A glutamate on a helix of the target, an Ead/Ea22-like family protein, stood out in the starting model, where a nanobody's CDR3 loop met it through packing, hydrogen bonding and a salt bridge.

Target sequence: MMTEKELQEIRDRVEKATSGPWKERARNGDFMLIERGLIIAGTKSDLDFIINAREDIPNLLSEIDRLKKALIEIKEILS

Starting nanobody: QVQLVESGGGLVQAGDSLRLSCAASGRTDLLSASGWFRQALGKEREFVAVINLNDGDTYYTDSVKGRFTISRDNAKNTVYLQMNSLKPEDTAVYYCARGFGFYPRRAYRLSKYDYWGQGTQVTVSS

That glutamate, E15, lay in a helical site with R11 and a lysine-rich stretch around I72. Residues are numbered sequentially along each chain, not by an antibody scheme. Each trial edited the parent sequence, meaning the best binder so far. All structures and outcomes were computed predictions of the interface, not measurements.

## Trial 1: S32N and F102M

S32 in CDR1 hydrogen-bonded to target E4, and the backbone of F102 in CDR3 to target Q8. The predicted effect of S32N with F102M was a looser hold. No reliable pose emerged, and neither edit could be singled out.

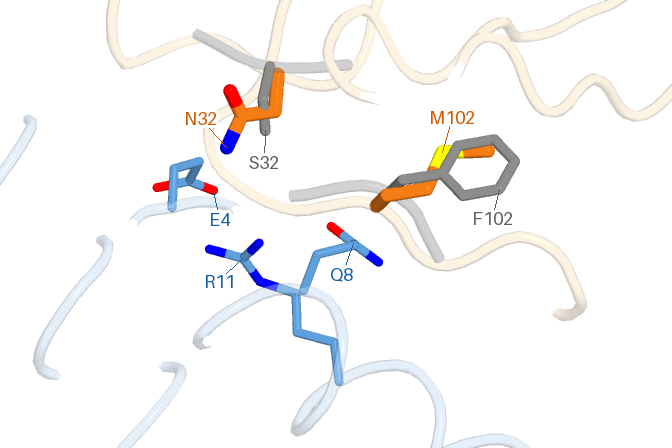
S32N and F102M laid onto the earlier pose near target E4, Q8 and R11, with old side chains gray, new ones orange and target residues blue. Each close-up shows one of several predicted models, with close polar atoms joined by dashes; a bond that most other predictions lack is treated as absent in the text.

## Trial 2: R105L

R105 in CDR3 hydrogen-bonded with target E15. After R105L, the binder was predicted to hold on about as tightly as the parent sequence. Leucine kept the bond made by the binder's backbone and packed against E15, suggesting that the positive charge was dispensable.

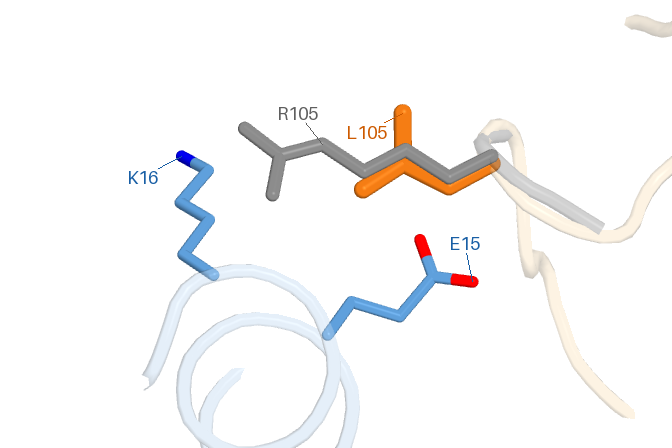
R105L beside target E15 and K16.

## Trial 3: L31I and G101T

L31 in CDR1 rested against target I72, while G101 in CDR3 grazed target Q8 and R11. Modelled together, L31I and G101T appeared to impair binding. The variant's placement was uncertain. Both new residues branch near the backbone, so either may have strained its loop.

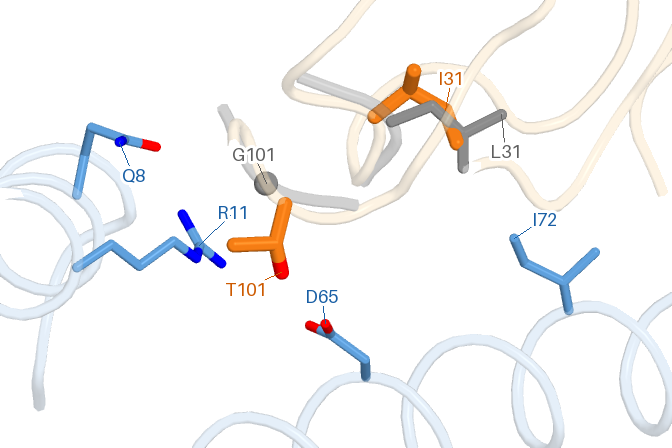
L31I and G101T laid onto the earlier pose near target Q8, R11, D65 and I72.

## Trial 4: Y103K and D114E

In CDR3, Y103 hydrogen-bonded to target R11 and lay against R11 and E15, while D114 formed a salt bridge with target K69. The Y103K and D114E variant was predicted to perform worse than the parent sequence, and gave no dependable pose. Glutamate preserved the charge, whereas lysine replaced a ring with a positive charge near R11, making it the likelier cause.

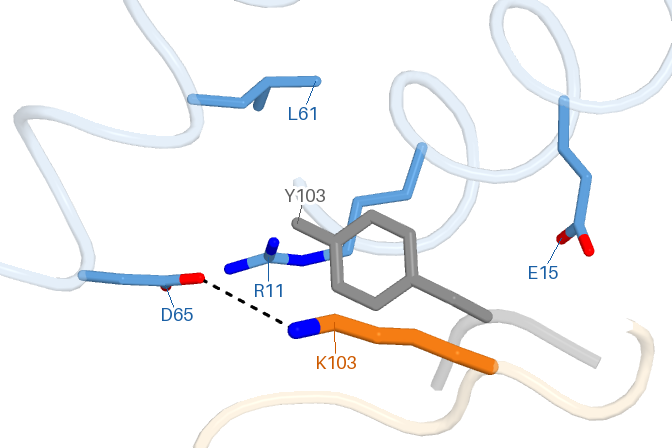
Y103K among target R11, E15, L61 and D65.

## Trial 5: L30M

L30 in CDR1 packed against target K68. Given L30M, the binder was expected to bind no differently. Methionine reached target I72 as well, and binder Y115 gained contact with target K69, but binder S32 lost its hydrogen bond to target E4. These changes may have offset one another.

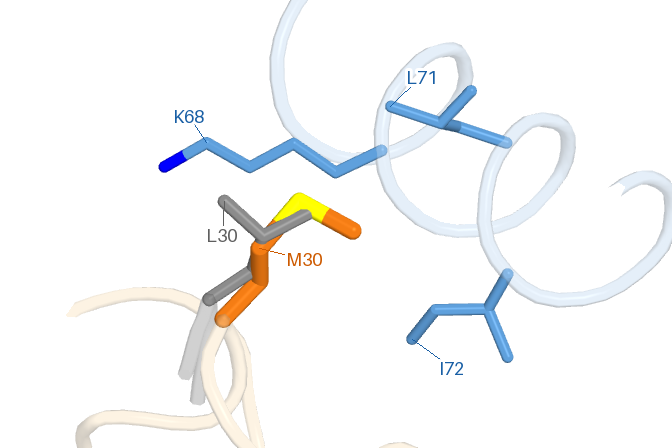
L30M near target K68, L71 and I72.

## Trial 6: Y103W

Y103W enlarged the ring that lay against target R11 and E15 and hydrogen-bonded to R11. The predicted hold was tighter, and the edit was carried forward. Tryptophan gave up that bond but extended its packing to target V14 and L61, so covering more nonpolar surface probably outweighed the loss. Elsewhere, binder R106 gained a backbone hydrogen bond to target E15, and binder Q1 stopped packing against target E76.

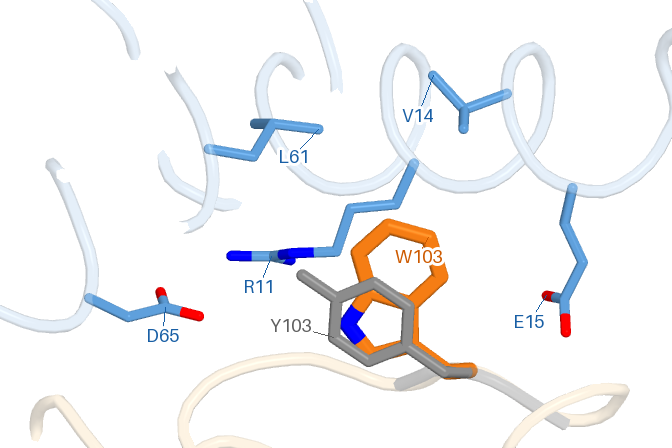
Y103W among target R11, V14, E15, L61 and D65.

## Trial 7: L30N

L30N put a polar amide where leucine touched target K68. The binder was then predicted to hold on more loosely than the parent sequence, with no trustworthy pose. Since methionine had been tolerated, the position seemed to need nonpolar character, perhaps to meet the lysine's hydrocarbon stem.

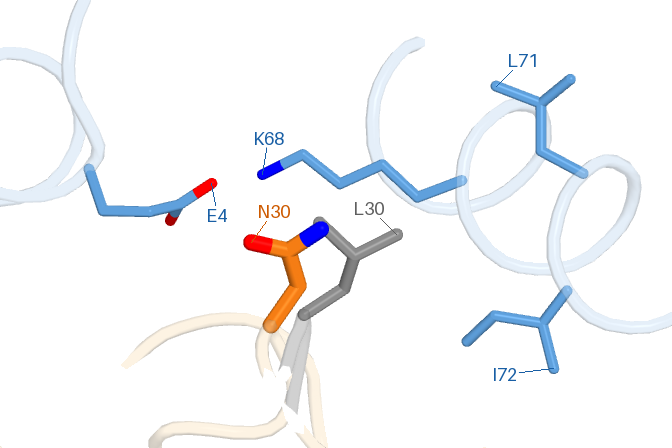
L30N near target E4, K68, L71 and I72.

## Trial 8: F100Q

F100 in CDR3 packed against target D65, K68, K69 and I72, and its backbone hydrogen-bonded to target R11. In the model, F100Q appeared to impair binding severely. The complex could not be placed with confidence. A flexible, polar glutamine probably could not replace a flat ring among the isoleucine and lysine stems.

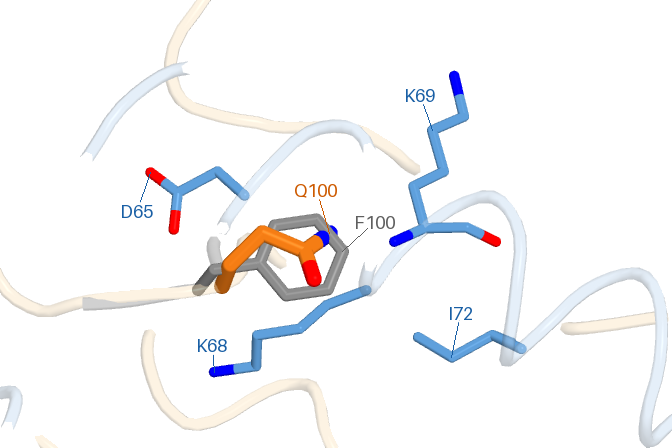
F100Q among target D65, K68, K69 and I72.

## Trial 9: W103Q

W103 covered target R11, V14, E15 and L61. The W103Q variant was predicted to perform worse than the parent sequence and lacked a credible pose. Glutamine can hydrogen-bond, as tyrosine had, but has no ring, which again suggested that broad packing mattered most here.

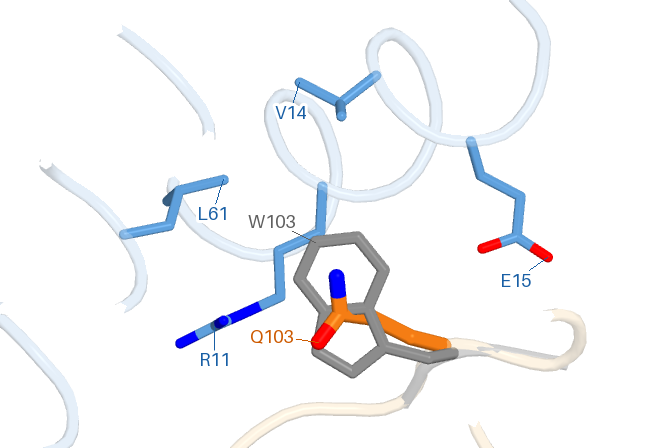
W103Q among target R11, V14, E15 and L61.

## Trial 10: F102N and W103Y

F102 held target Q8 through its backbone, and W103 spanned the patch around target V14 and L61. Given F102N and W103Y, the binder was expected to bind far worse. No pose was convincing. Returning to tyrosine undid an earlier gain, and asparagine may have added to the cost.

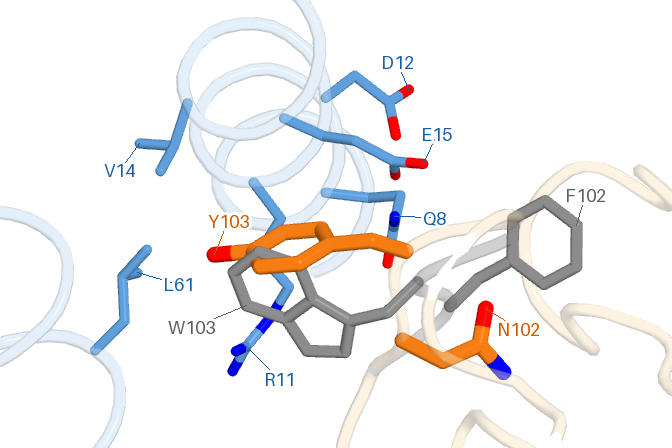
F102N and W103Y near target Q8, R11, D12, V14, E15 and L61.

## Trial 11: F100Y and W103Y

These edits altered both the F100 ring beside target I72 and the W103 ring beside target L61. The predicted hold with F100Y and W103Y was far looser, and the binding geometry was unresolved. Besides the loss of tryptophan, an added hydroxyl at position 100 may have fitted poorly.

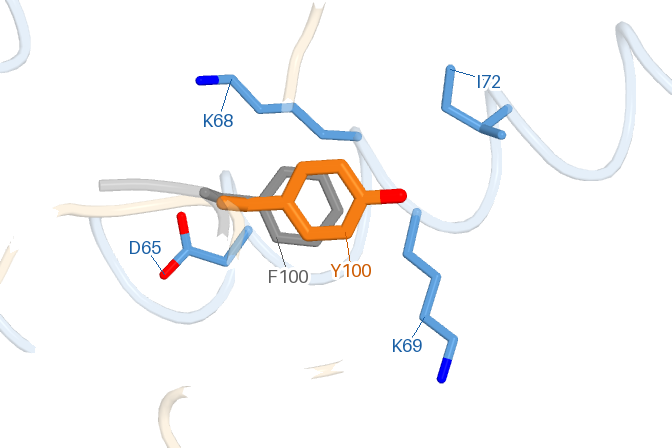
F100Y among target D65, K68, K69 and I72.

## Trial 12: G101Y and Y115W

G101 only brushed target Q8 and R11, as Y115 in CDR3 did target K69 and I72. After G101Y and Y115W, the binder was predicted to hold on much more loosely than the parent sequence. No reliable pose was found. Both edits added bulk, and either could have crowded the interface.

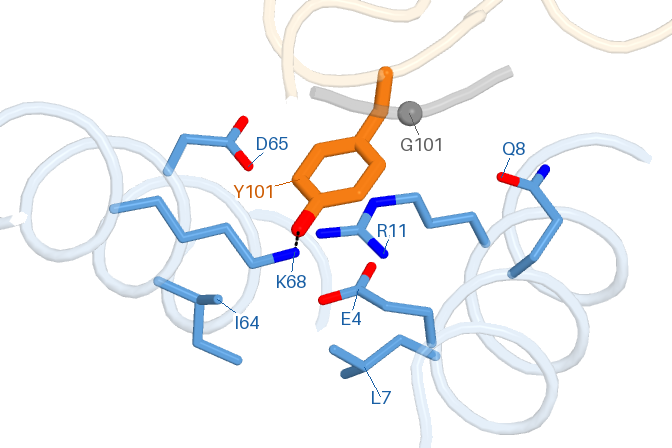
G101Y near target E4, L7, Q8, R11, I64, D65 and K68.

## Trial 13: F100L and P104I

F100 sat among target D65, K68, K69 and I72, and P104 in CDR3 touched target E15. Modelling F100L with P104I suggested greatly impaired binding, without a settled pose. Both replacements were nonpolar, so the loss of the aromatic shape or of proline's rigidity may have been responsible.

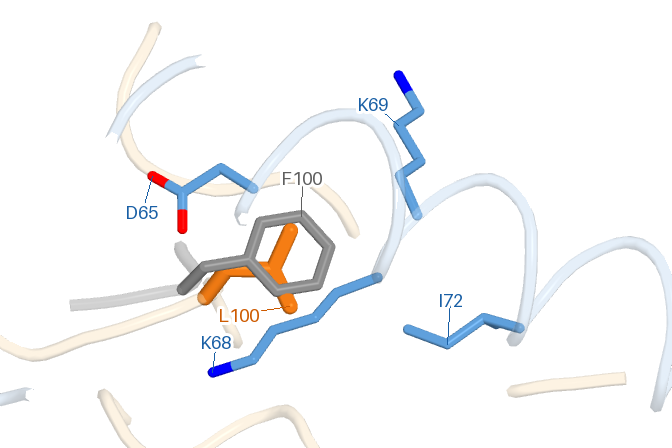
F100L among target D65, K68, K69 and I72.

## Trial 14: R106K and Y115S

R106 in CDR3 made a backbone hydrogen bond to target E15 and lay near the like charge of target R54, while Y115 lightly touched target K69 and I72. The R106K and Y115S variant was predicted to perform worse than the parent sequence. Its pose was uncertain, and the old contacts did not explain the decline.

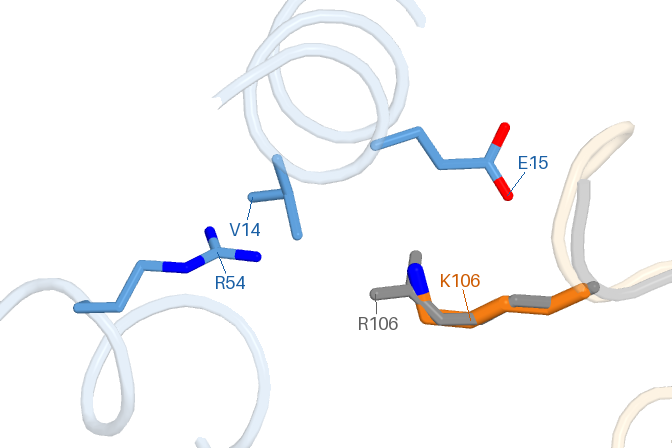
R106K near target V14, E15 and R54.

## Trial 15: F102Y and D114E

The F102 backbone bonded to target Q8, and D114 packed and formed a salt bridge with target K69. Given F102Y and D114E, the binder was expected to bind better, and both edits were retained. The new residues kept the same contacts, while binder Q1 regained packing on target E76 and binder R106 packed against target E15. A subtle adjustment of fit was plausible, but neither edit could be credited alone.

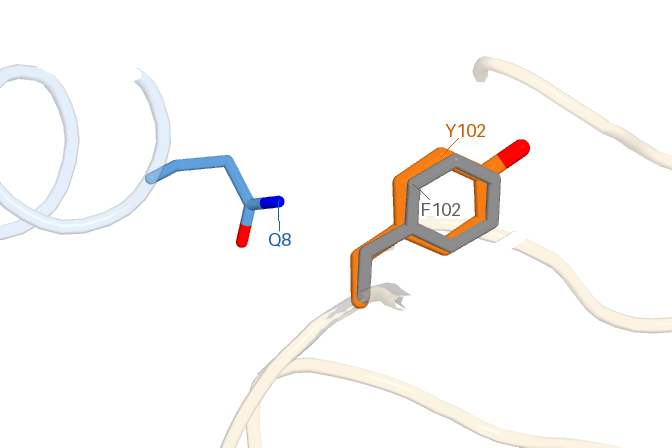
F102Y beside target Q8.

## Trial 16: F100Y and W103Y

F100Y and W103Y were applied to the updated parent sequence, in which F100 still touched target I72 and W103 target L61. The predicted hold was again far looser, with no dependable pose. The edits at positions 102 and 114 evidently did not compensate for altering these rings.

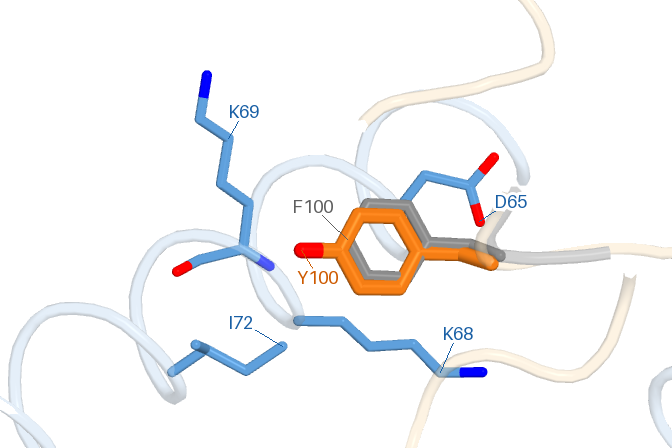
F100Y with target D65, K68, K69 and I72.

## Trial 17: R27W and G99A

R27 in CDR1 packed against target K75, and G99 in CDR3 had no consistent target contact. After R27W and G99A, the binder was predicted to hold on more tightly than the parent sequence, and both were kept. Tryptophan covered target L71, I72 and K75, although binder F100 lost its backbone bond to target R11. Trading a positive charge near lysine for nonpolar packing probably helped. Alanine made no steady contact, but might have contributed by stiffening the loop.

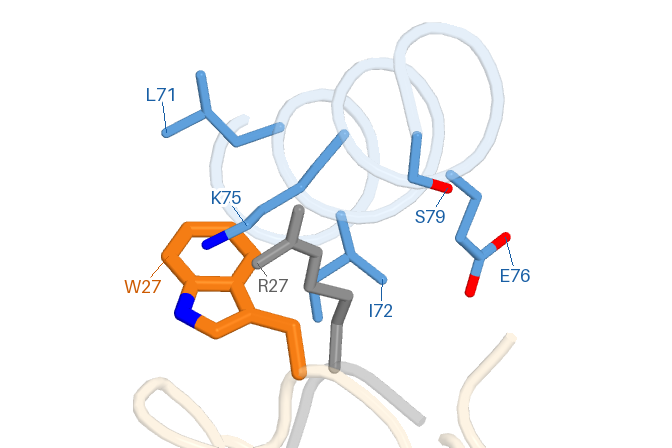
R27W near target L71, I72, K75, E76 and S79.

## Trial 18: L30V

L30V shortened the side chain resting on target K68. In the model it appeared to leave binding unaffected, and leucine stayed. Valine touched target K68 and I72, and binder V2 and L31 also gained contact with I72. Nonpolar character again seemed more important than exact size.

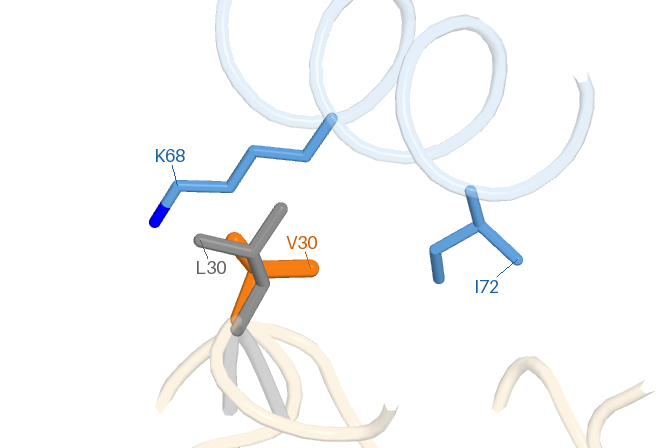
L30V beside target K68 and I72.

## What the predictions favored

The best design carried R27W, G99A, F102Y, Y103W and D114E. It was predicted to bind far better than the starting nanobody, with moderate confidence in its interface.

Final nanobody: QVQLVESGGGLVQAGDSLRLSCAASGWTDLLSASGWFRQALGKEREFVAVINLNDGDTYYTDSVKGRFTISRDNAKNTVYLQMNSLKPEDTAVYYCARAFGYWPRRAYRLSKYEYWGQGTQVTVSS

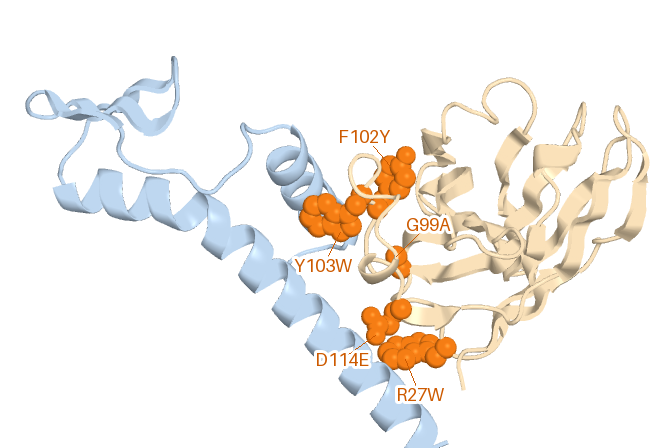
The final complex, with the target pale blue, the binder pale orange and side chains differing from the start as orange spheres.

The predictions favored aromatic rings on the nonpolar parts of this charged surface: binder F100 against target K68, K69 and I72, W103 across target V14 and L61, and, on evidence from a paired edit, W27 over target L71, I72 and K75. Binder position 30 suited a nonpolar residue, while 105 accepted leucine in place of arginine. The best model also kept an aromatic residue at 102, an acid at 114 for target K69, and R106 against target E15.

The predictions argued against polar amides at binder positions 30, 100 and 103, and against shrinking W103. Variants that replaced G101, P104 or Y115, or put tyrosine or leucine at 100, also fared worse, although always alongside another edit, so these were weaker warnings.